Engineer: The target is an HTH luxR-type domain-containing protein from a Cytophagales bacterium, possibly just one domain of it, and the binder is a nanobody.

Target sequence: MAYFRGKKEAGAALSNLSERELEIIKEIAVGGSSVDIAERLHLSAHTVRTHRRNILHKLGIKNTAELIHTAMENGWI

Starting design: EVQLVESGGGLVQPGGSLRLSCAASGVTFRIDVMGWFRQAPGKGREFVATHLSPDGDVRTNYADSVKGRFTISRDNAGNSVYLQMNSLRAEDTAVYYCLFAIEINGDPDDARLYWGQGTQVTVSS

In silico complex, binder last:
Amino acid sequence: MAYFRGKKEAGAALSNLSERELEIIKEIAVGGSSVDIAERLHLSAHTVRTHRRNILHKLGIKNTAELIHTAMENGWI
Amino acid sequence: EVQLVESGGGLVQPGGSLRLSCAASGVTFRIDVMGWFRQAPGKGREFVATHLSPDGDVRTNYADSVKGRFTISRDNAGNSVYLQMNSLRAEDTAVYYCLFAIEINGDPDDARLYWGQGTQVTVSS
């Protein structure tokens, strides 16, 4: 799955994310709910929801729909 | 069990028009994002257009390659998305996929992406 090819020019806010946060965004972008992501990454659903919330805060994005829209615009999907 | 059904693909001459439709069934929660992607042979999946309406504010966005030629729209019921494609070119040939982001159990902090099966668009002289 080559969904980041040629799309590394994301905004400055995305460059401030940790490797774990970038991993979580990639999972959201391929259609993962918090439960799905927890299973794939061997985390609890609570932990995934916490990461999701922190990512939104760091990016200044108010909800998951806005995050998905941003991911689409930046070619992460 | 959410299902997305695309339609409207086909063969068209350069300069022609097509309208793609995508309808969601089995949806019990809000659909916040609808969009279109495409994949040409031997290439990766490419963003085409998005329609974002999480709180009634409507925002659309387009890939530079389709701006001014393609228009995304949503029906008033909110379960269907359309892509009007005008002035089609050979490079628009691809499988087109619709995409919906739907809330999980009404939780605005959690959503799942659903992808359609794809509809072929072929632009050939």

How does it sit?

Analyst: Every structure and binding outcome here is a computed prediction, not a measurement. Numbering runs sequentially along each chain, without an antibody scheme. The nanobody's CDR1, CDR2 and framework cover the target helix carrying Ala65, His69 and Met72, with a salt bridge from binder Arg59 to target Glu66. CDR3 reaches the target's stretch from Ala29 to Asp36, as well as its Arg52.

Engineer: What does Leu113Asp in CDR3 do?

Analyst: It is predicted to diminish binding, so the starting design remains the parent. Leu113 rests against target Ala29, Gly31 and Ile68, and with aspartate the model finds no reliable placement. A charge probably costs too much on this nonpolar patch.

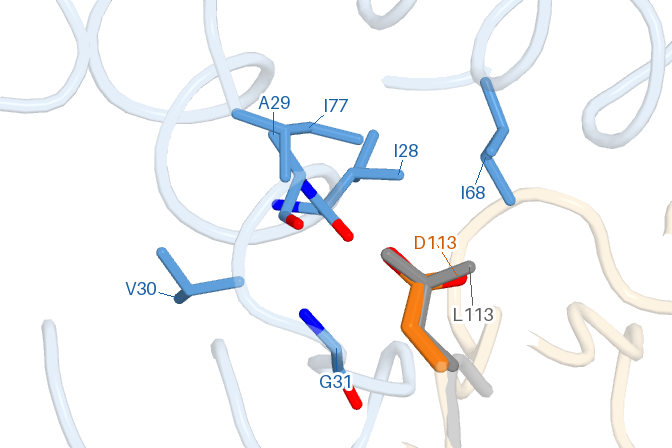
Leu113Asp is overlaid on the parent's pose near target Ala29, Gly31 and Ile68, with the old side chain gray, the new one orange and target residues blue. These views use one predicted model apiece and draw its polar contacts as dashes; the description keeps to bonds found in a majority of the models.

Engineer: And Ala111His, in the same loop?

Analyst: That design is expected to be a much stronger binder and becomes the parent. Alanine touches only target Thr64, whereas histidine also reaches Ala65 and Ile68 and makes a backbone-to-backbone hydrogen bond with target Gly32. The ring likely fills space that a methyl group leaves empty. Nearby, binder Asp107 gains a salt bridge to target Arg49.

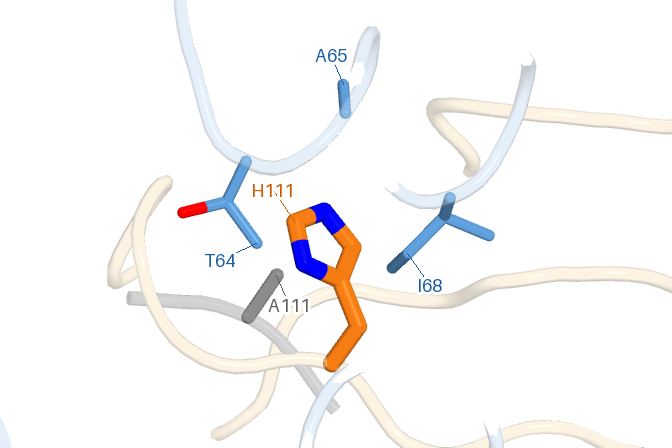
Ala111His is shown beside target Thr64, Ala65 and Ile68.

Engineer: How does Leu113Asp fare in this parent?

Analyst: It brings a large predicted loss and is dropped. The leucine now lies against target Val30 and Ile77, still nonpolar partners, and aspartate again leaves the binding pose uncertain.

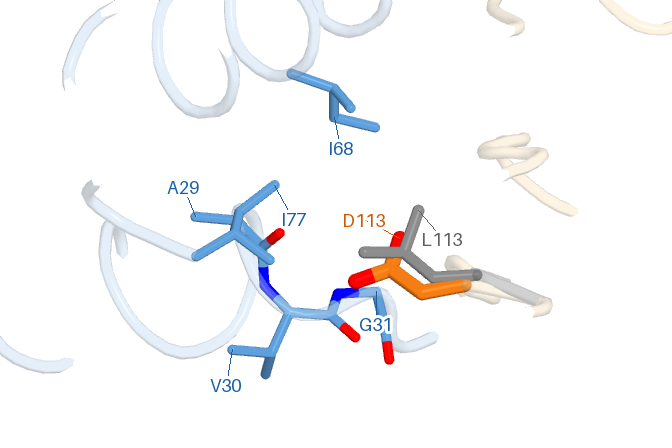
Leu113Asp is overlaid on the parent's pose near target Val30 and Ile77.

Engineer: What about Leu99Ile with Asp107Trp, both in CDR3?

Analyst: The pair is expected to hurt, and the parent stays. Isoleucine keeps the contact with target Met72, while tryptophan leans on target Arg49 in place of the salt bridge. Binder His111 also loses its backbone bond to target Gly32. The loop may shift unfavorably, but neither change can be blamed alone.

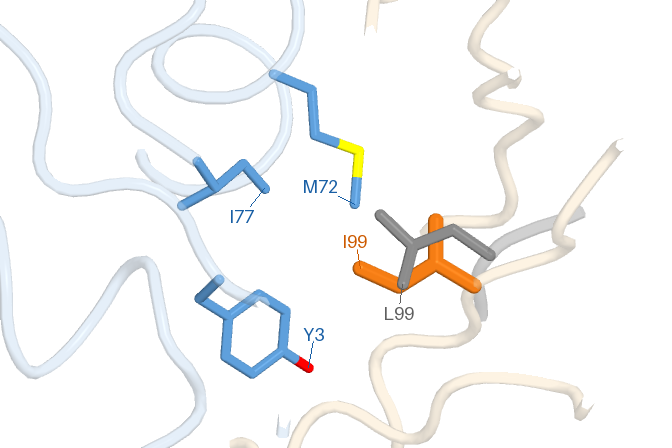
Leu99Ile is shown with target Tyr3, Met72 and Ile77.

Engineer: Suppose CDR2 takes Thr50Arg.

Analyst: By the model, that design is far less likely to bind, so it is set aside. Thr50 hydrogen-bonds to target His69 and fits against both it and Met72. With arginine, no dependable complex emerges, presumably because a long, charged side chain cannot fit there.

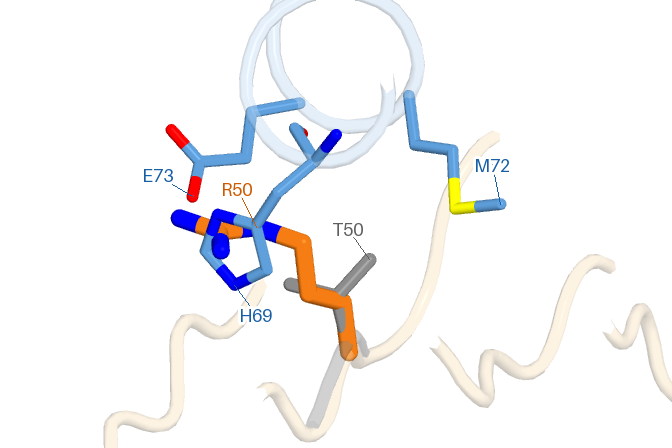
Thr50Arg is overlaid on the parent's pose near target His69, Met72 and Glu73.

Engineer: What comes of Asp109Arg and Asp110Asn in CDR3?

Analyst: Together they are predicted to boost binding, giving a new parent. Asp109 lies against target Arg52 and hydrogen-bonds to it through the backbone, whereas arginine only grazes that area. Asn110 keeps the aspartate's contact with target Ser33 and hydrogen bonds to Ser34, but gives up salt bridges to target Arg49 and Arg52. Binder Asp107 loses its bridge too. These contacts don't explain the gain, and neither change is isolated.

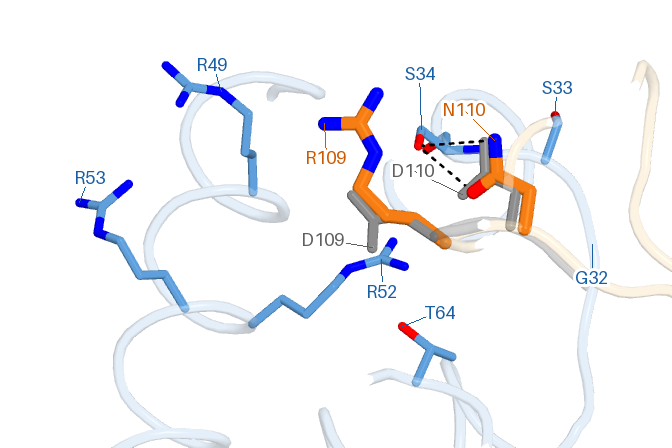
Asp109Arg and Asp110Asn are shown with target Ser33, Ser34, Arg49 and Arg52.

Engineer: And Pro108Asp with Leu113Ser, also in CDR3?

Analyst: The prediction is a large loss, so neither carries forward. Pro108 only brushes target Thr64, Leu113 contacts target Val30, and the altered design has no trustworthy pose. Another polar replacement for the leucine fits the earlier pattern, though removing proline could also loosen the loop.

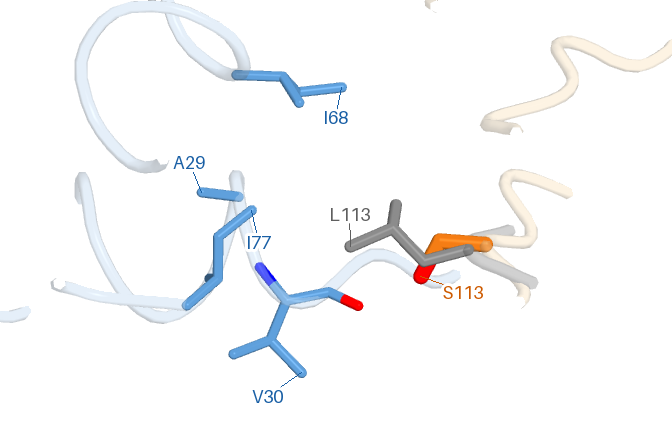
Leu113Ser is overlaid on the parent's pose near target Ala29, Val30, Ile68 and Ile77.

Engineer: In CDR1, what does Asp32Ile do?

Analyst: It is expected to help, and this design becomes the parent. Aspartate hardly reaches target Ala65, while isoleucine settles against it, plausibly because a nonpolar side chain suits alanine's methyl group. Binder Leu52 also gains contact with that alanine, and binder Pro108 gains a backbone hydrogen bond to target Thr64, although binder Asn110 loses its bonds to target Ser34.

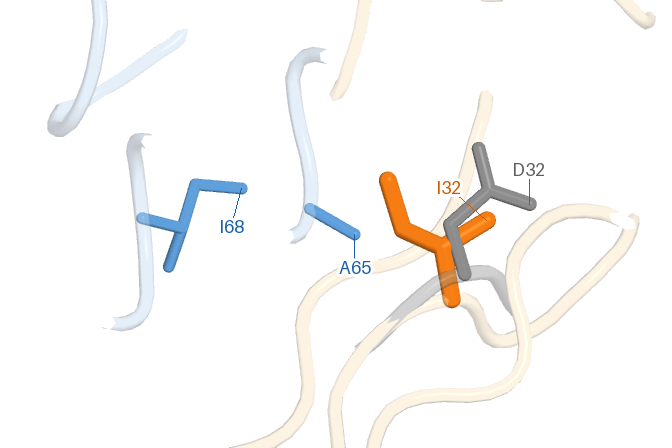
Asp32Ile is shown beside target Ala65 and Ile68.

Engineer: How about Arg30Pro, in the same loop?

Analyst: Predicted binding is about the same, and the parent stands. Neither residue holds a lasting contact with the target. Contacts shift elsewhere, with binder Ile32 reaching target Thr64 and binder Pro54 leaving target Asn63, to no evident net effect.

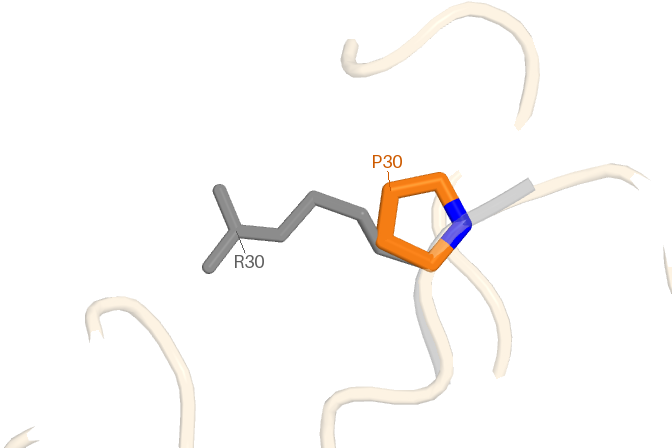
Arg30Pro is shown with no target residue near enough to draw.

Engineer: And its neighbor, Ile31Val?

Analyst: The model expects no real difference, so it is not kept. Neither side chain steadily engages the target, which is probably why trimming a carbon matters little.

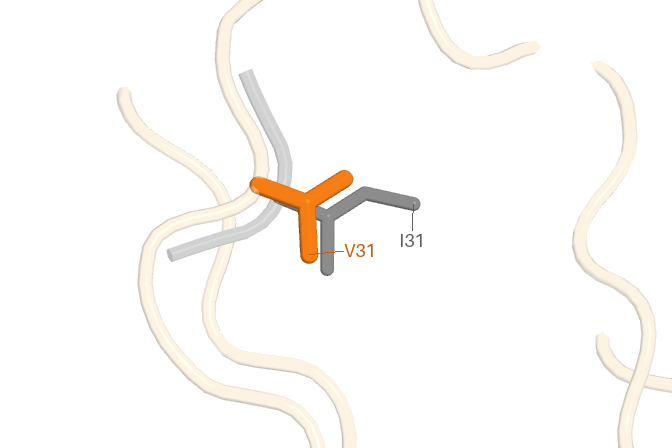
Ile31Val is shown with no target residue within drawing range.

Engineer: What happens with Pro54Thr and Gly56Asp in CDR2?

Analyst: They are expected neither to help nor to hurt, leaving the parent in place. Proline's contacts with target Asn63 and Ala65 give way to a hydrogen bond from threonine to that asparagine, perhaps an even trade. Binder position 56 has no steady partner either way.

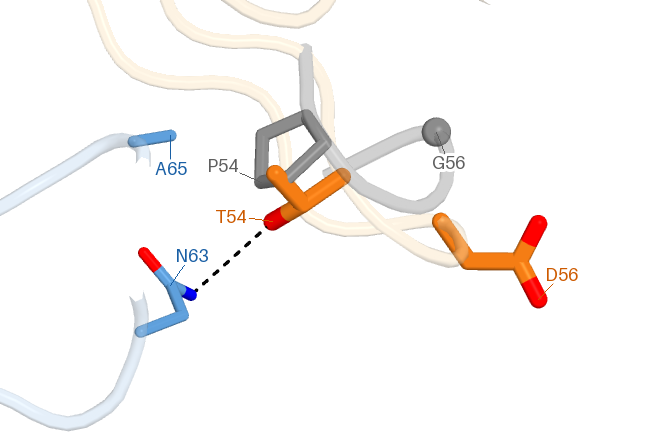
Pro54Thr and Gly56Asp are shown with target Asn63 and Ala65.

Engineer: Take Val33Leu in CDR1 with Leu113Trp in CDR3.

Analyst: That design is expected to be a much weaker binder and is discarded. In the parent, binder Val33 nestles against target Ala65 and Ile68, and Leu113 against target Val30. With both enlarged, the model cannot place the nanobody with confidence. Both remain hydrophobic, so crowding is a plausible cause, at either site or both.

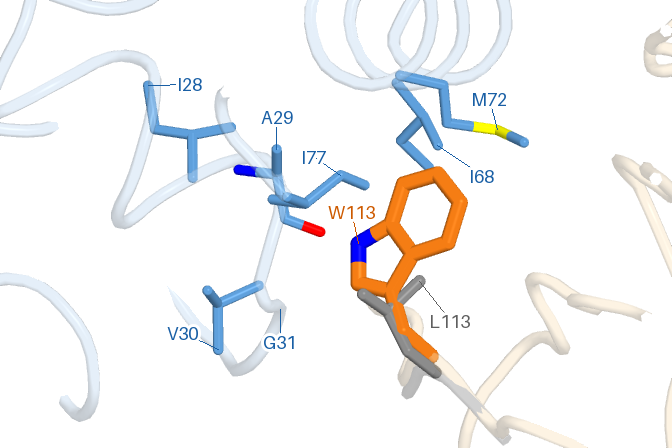
Leu113Trp is overlaid on the parent's pose near target Ala29, Val30, Ile68 and Ile77.

Engineer: What about Phe29Gly in CDR1?

Analyst: Binding is predicted to hold level, and the parent is retained. Neither residue has a stable target contact, so the ring seems to add little to this interface. That doesn't tell us whether it supports the nanobody's own fold.

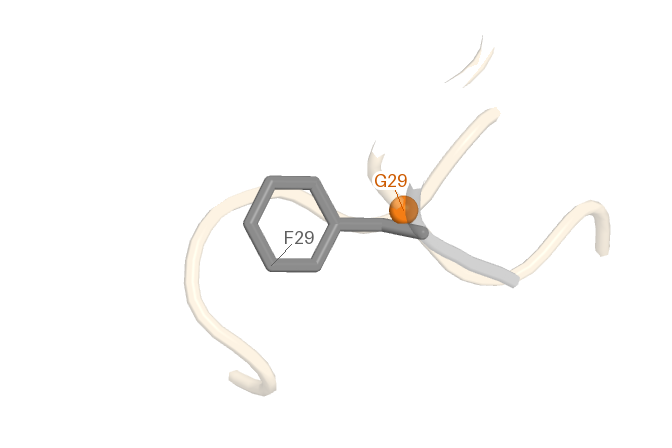
Phe29Gly is shown with no target residue close enough to appear.

Engineer: And Thr50Ser in CDR2?

Analyst: By the model, it is about as likely to bind as the parent, which stays. Serine keeps the hydrogen bond to target His69 and the contact with Met72, though it fits less snugly against the histidine. Taken with the arginine result, this suggests a small hydroxyl side chain suits the spot, with the methyl group optional.

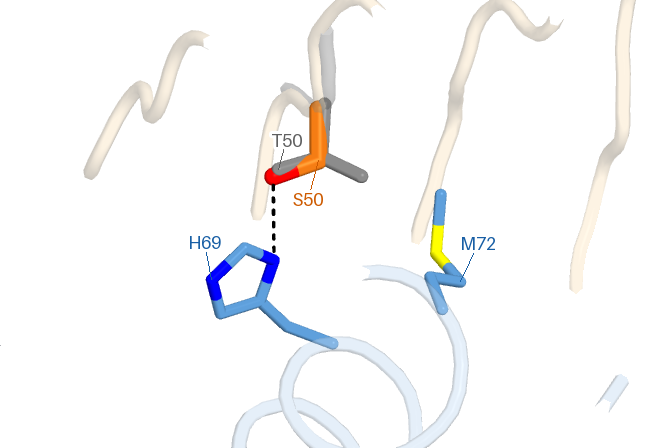
Thr50Ser is shown beside target His69 and Met72.

Engineer: What if Arg30Pro and Ile31Val come together?

Analyst: There is no clear predicted gain or loss, so the pair is not adopted. Both positions still lack steady target contacts. Binder Arg109 picks up target Arg49 and loses a backbone bond to target Arg52, apparently without consequence.

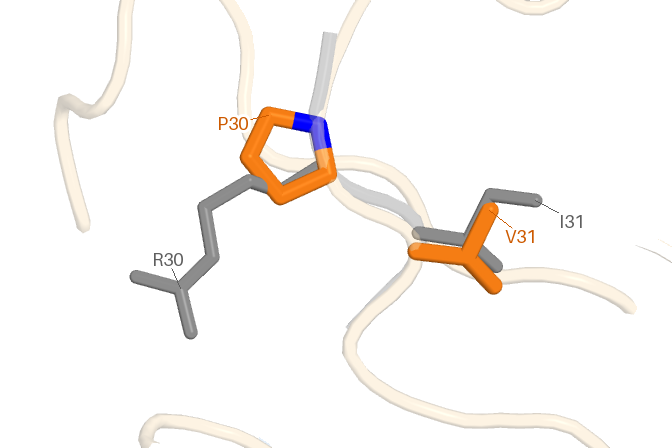
Arg30Pro and Ile31Val are shown with no target residue near enough to draw.

Engineer: How do Gly35Leu in CDR1 and Asn110Val in CDR3 fare?

Analyst: They are predicted to diminish binding, so the parent holds. Leucine reaches target Met72, which glycine only skims, but binder Phe47 and Thr50 lose their contacts with that methionine. Valine still touches target Ser33, without asparagine's hydrogen bond to its backbone. Displaced neighbors or the missing bond could each be responsible.

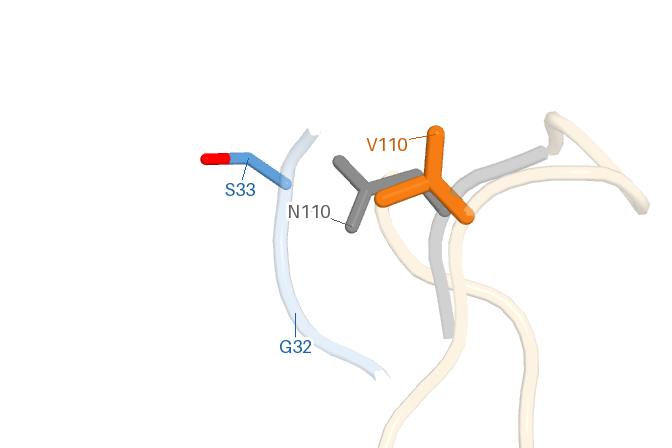
Asn110Val is shown beside target Gly32 and Ser33.

Engineer: And Leu52Asn with Arg59Gly in CDR2?

Analyst: These are expected to hurt badly and are left out. Binder Leu52 spans target Ala65, Glu66 and His69, while Arg59 forms the salt bridge to Glu66. Without them, the pose becomes unreliable. Losing nonpolar cover and charge pairing together likely undermines the grip on this helix, though their shares are unknown.

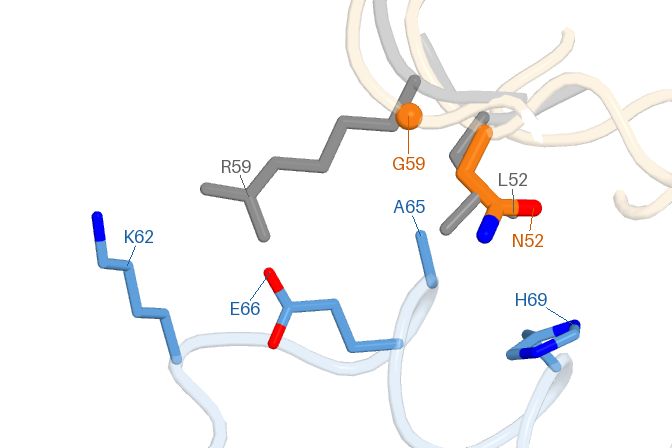
Leu52Asn and Arg59Gly are overlaid on the parent's pose near target Lys62, Ala65, Glu66 and His69.

Engineer: Which design is best overall?

Analyst: The one carrying Asp32Ile, Asp109Arg, Asp110Asn and Ala111His. It is expected to be a much stronger binder than the start, and its interface is modelled with confidence.

Final design: EVQLVESGGGLVQPGGSLRLSCAASGVTFRIIVMGWFRQAPGKGREFVATHLSPDGDVRTNYADSVKGRFTISRDNAGNSVYLQMNSLRAEDTAVYYCLFAIEINGDPRNHRLYWGQGTQVTVSS

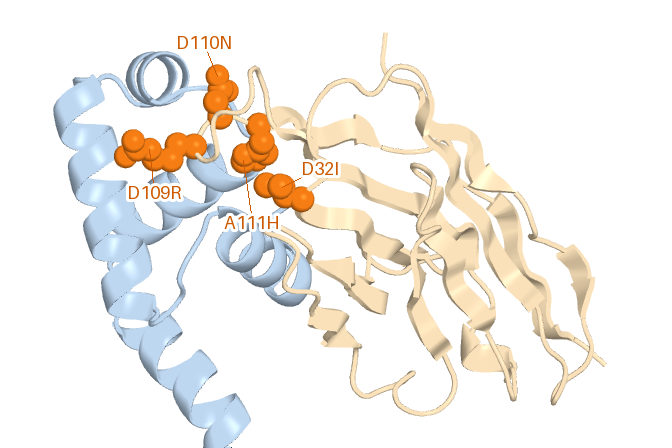
The whole final complex is shown with the target pale blue, the binder pale orange and the side chains that differ from the start as orange spheres.

Engineer: So what does this target want from a binder?

Analyst: The predictions favor close, mostly nonpolar cover of the target's Ala65, Ile68, His69 and Met72, supplied by binder Ile32, Val33, Phe37, Phe47, Leu52 and Leu99. They also favor a small hydroxyl side chain at binder position 50 for target His69, and are consistent with keeping binder Arg59 opposite target Glu66.

In CDR3, they favor histidine at 111, which in the final design fits among target Ala29, Gly31 and Ile68 and bonds to the target's backbone, and leucine at 113 against target Val30. Binder Arg109 and Asn110 are favored as a pair, despite the salt bridges given up. Binder positions 29 to 31 appear tolerant.

The predictions argue against aspartate at binder position 113 and arginine at 50. Less certainly, because those changes come in pairs, they discourage extra bulk at 33, 35 or 113, serine at 113, valine at 110, and giving up Leu52 and Arg59 together.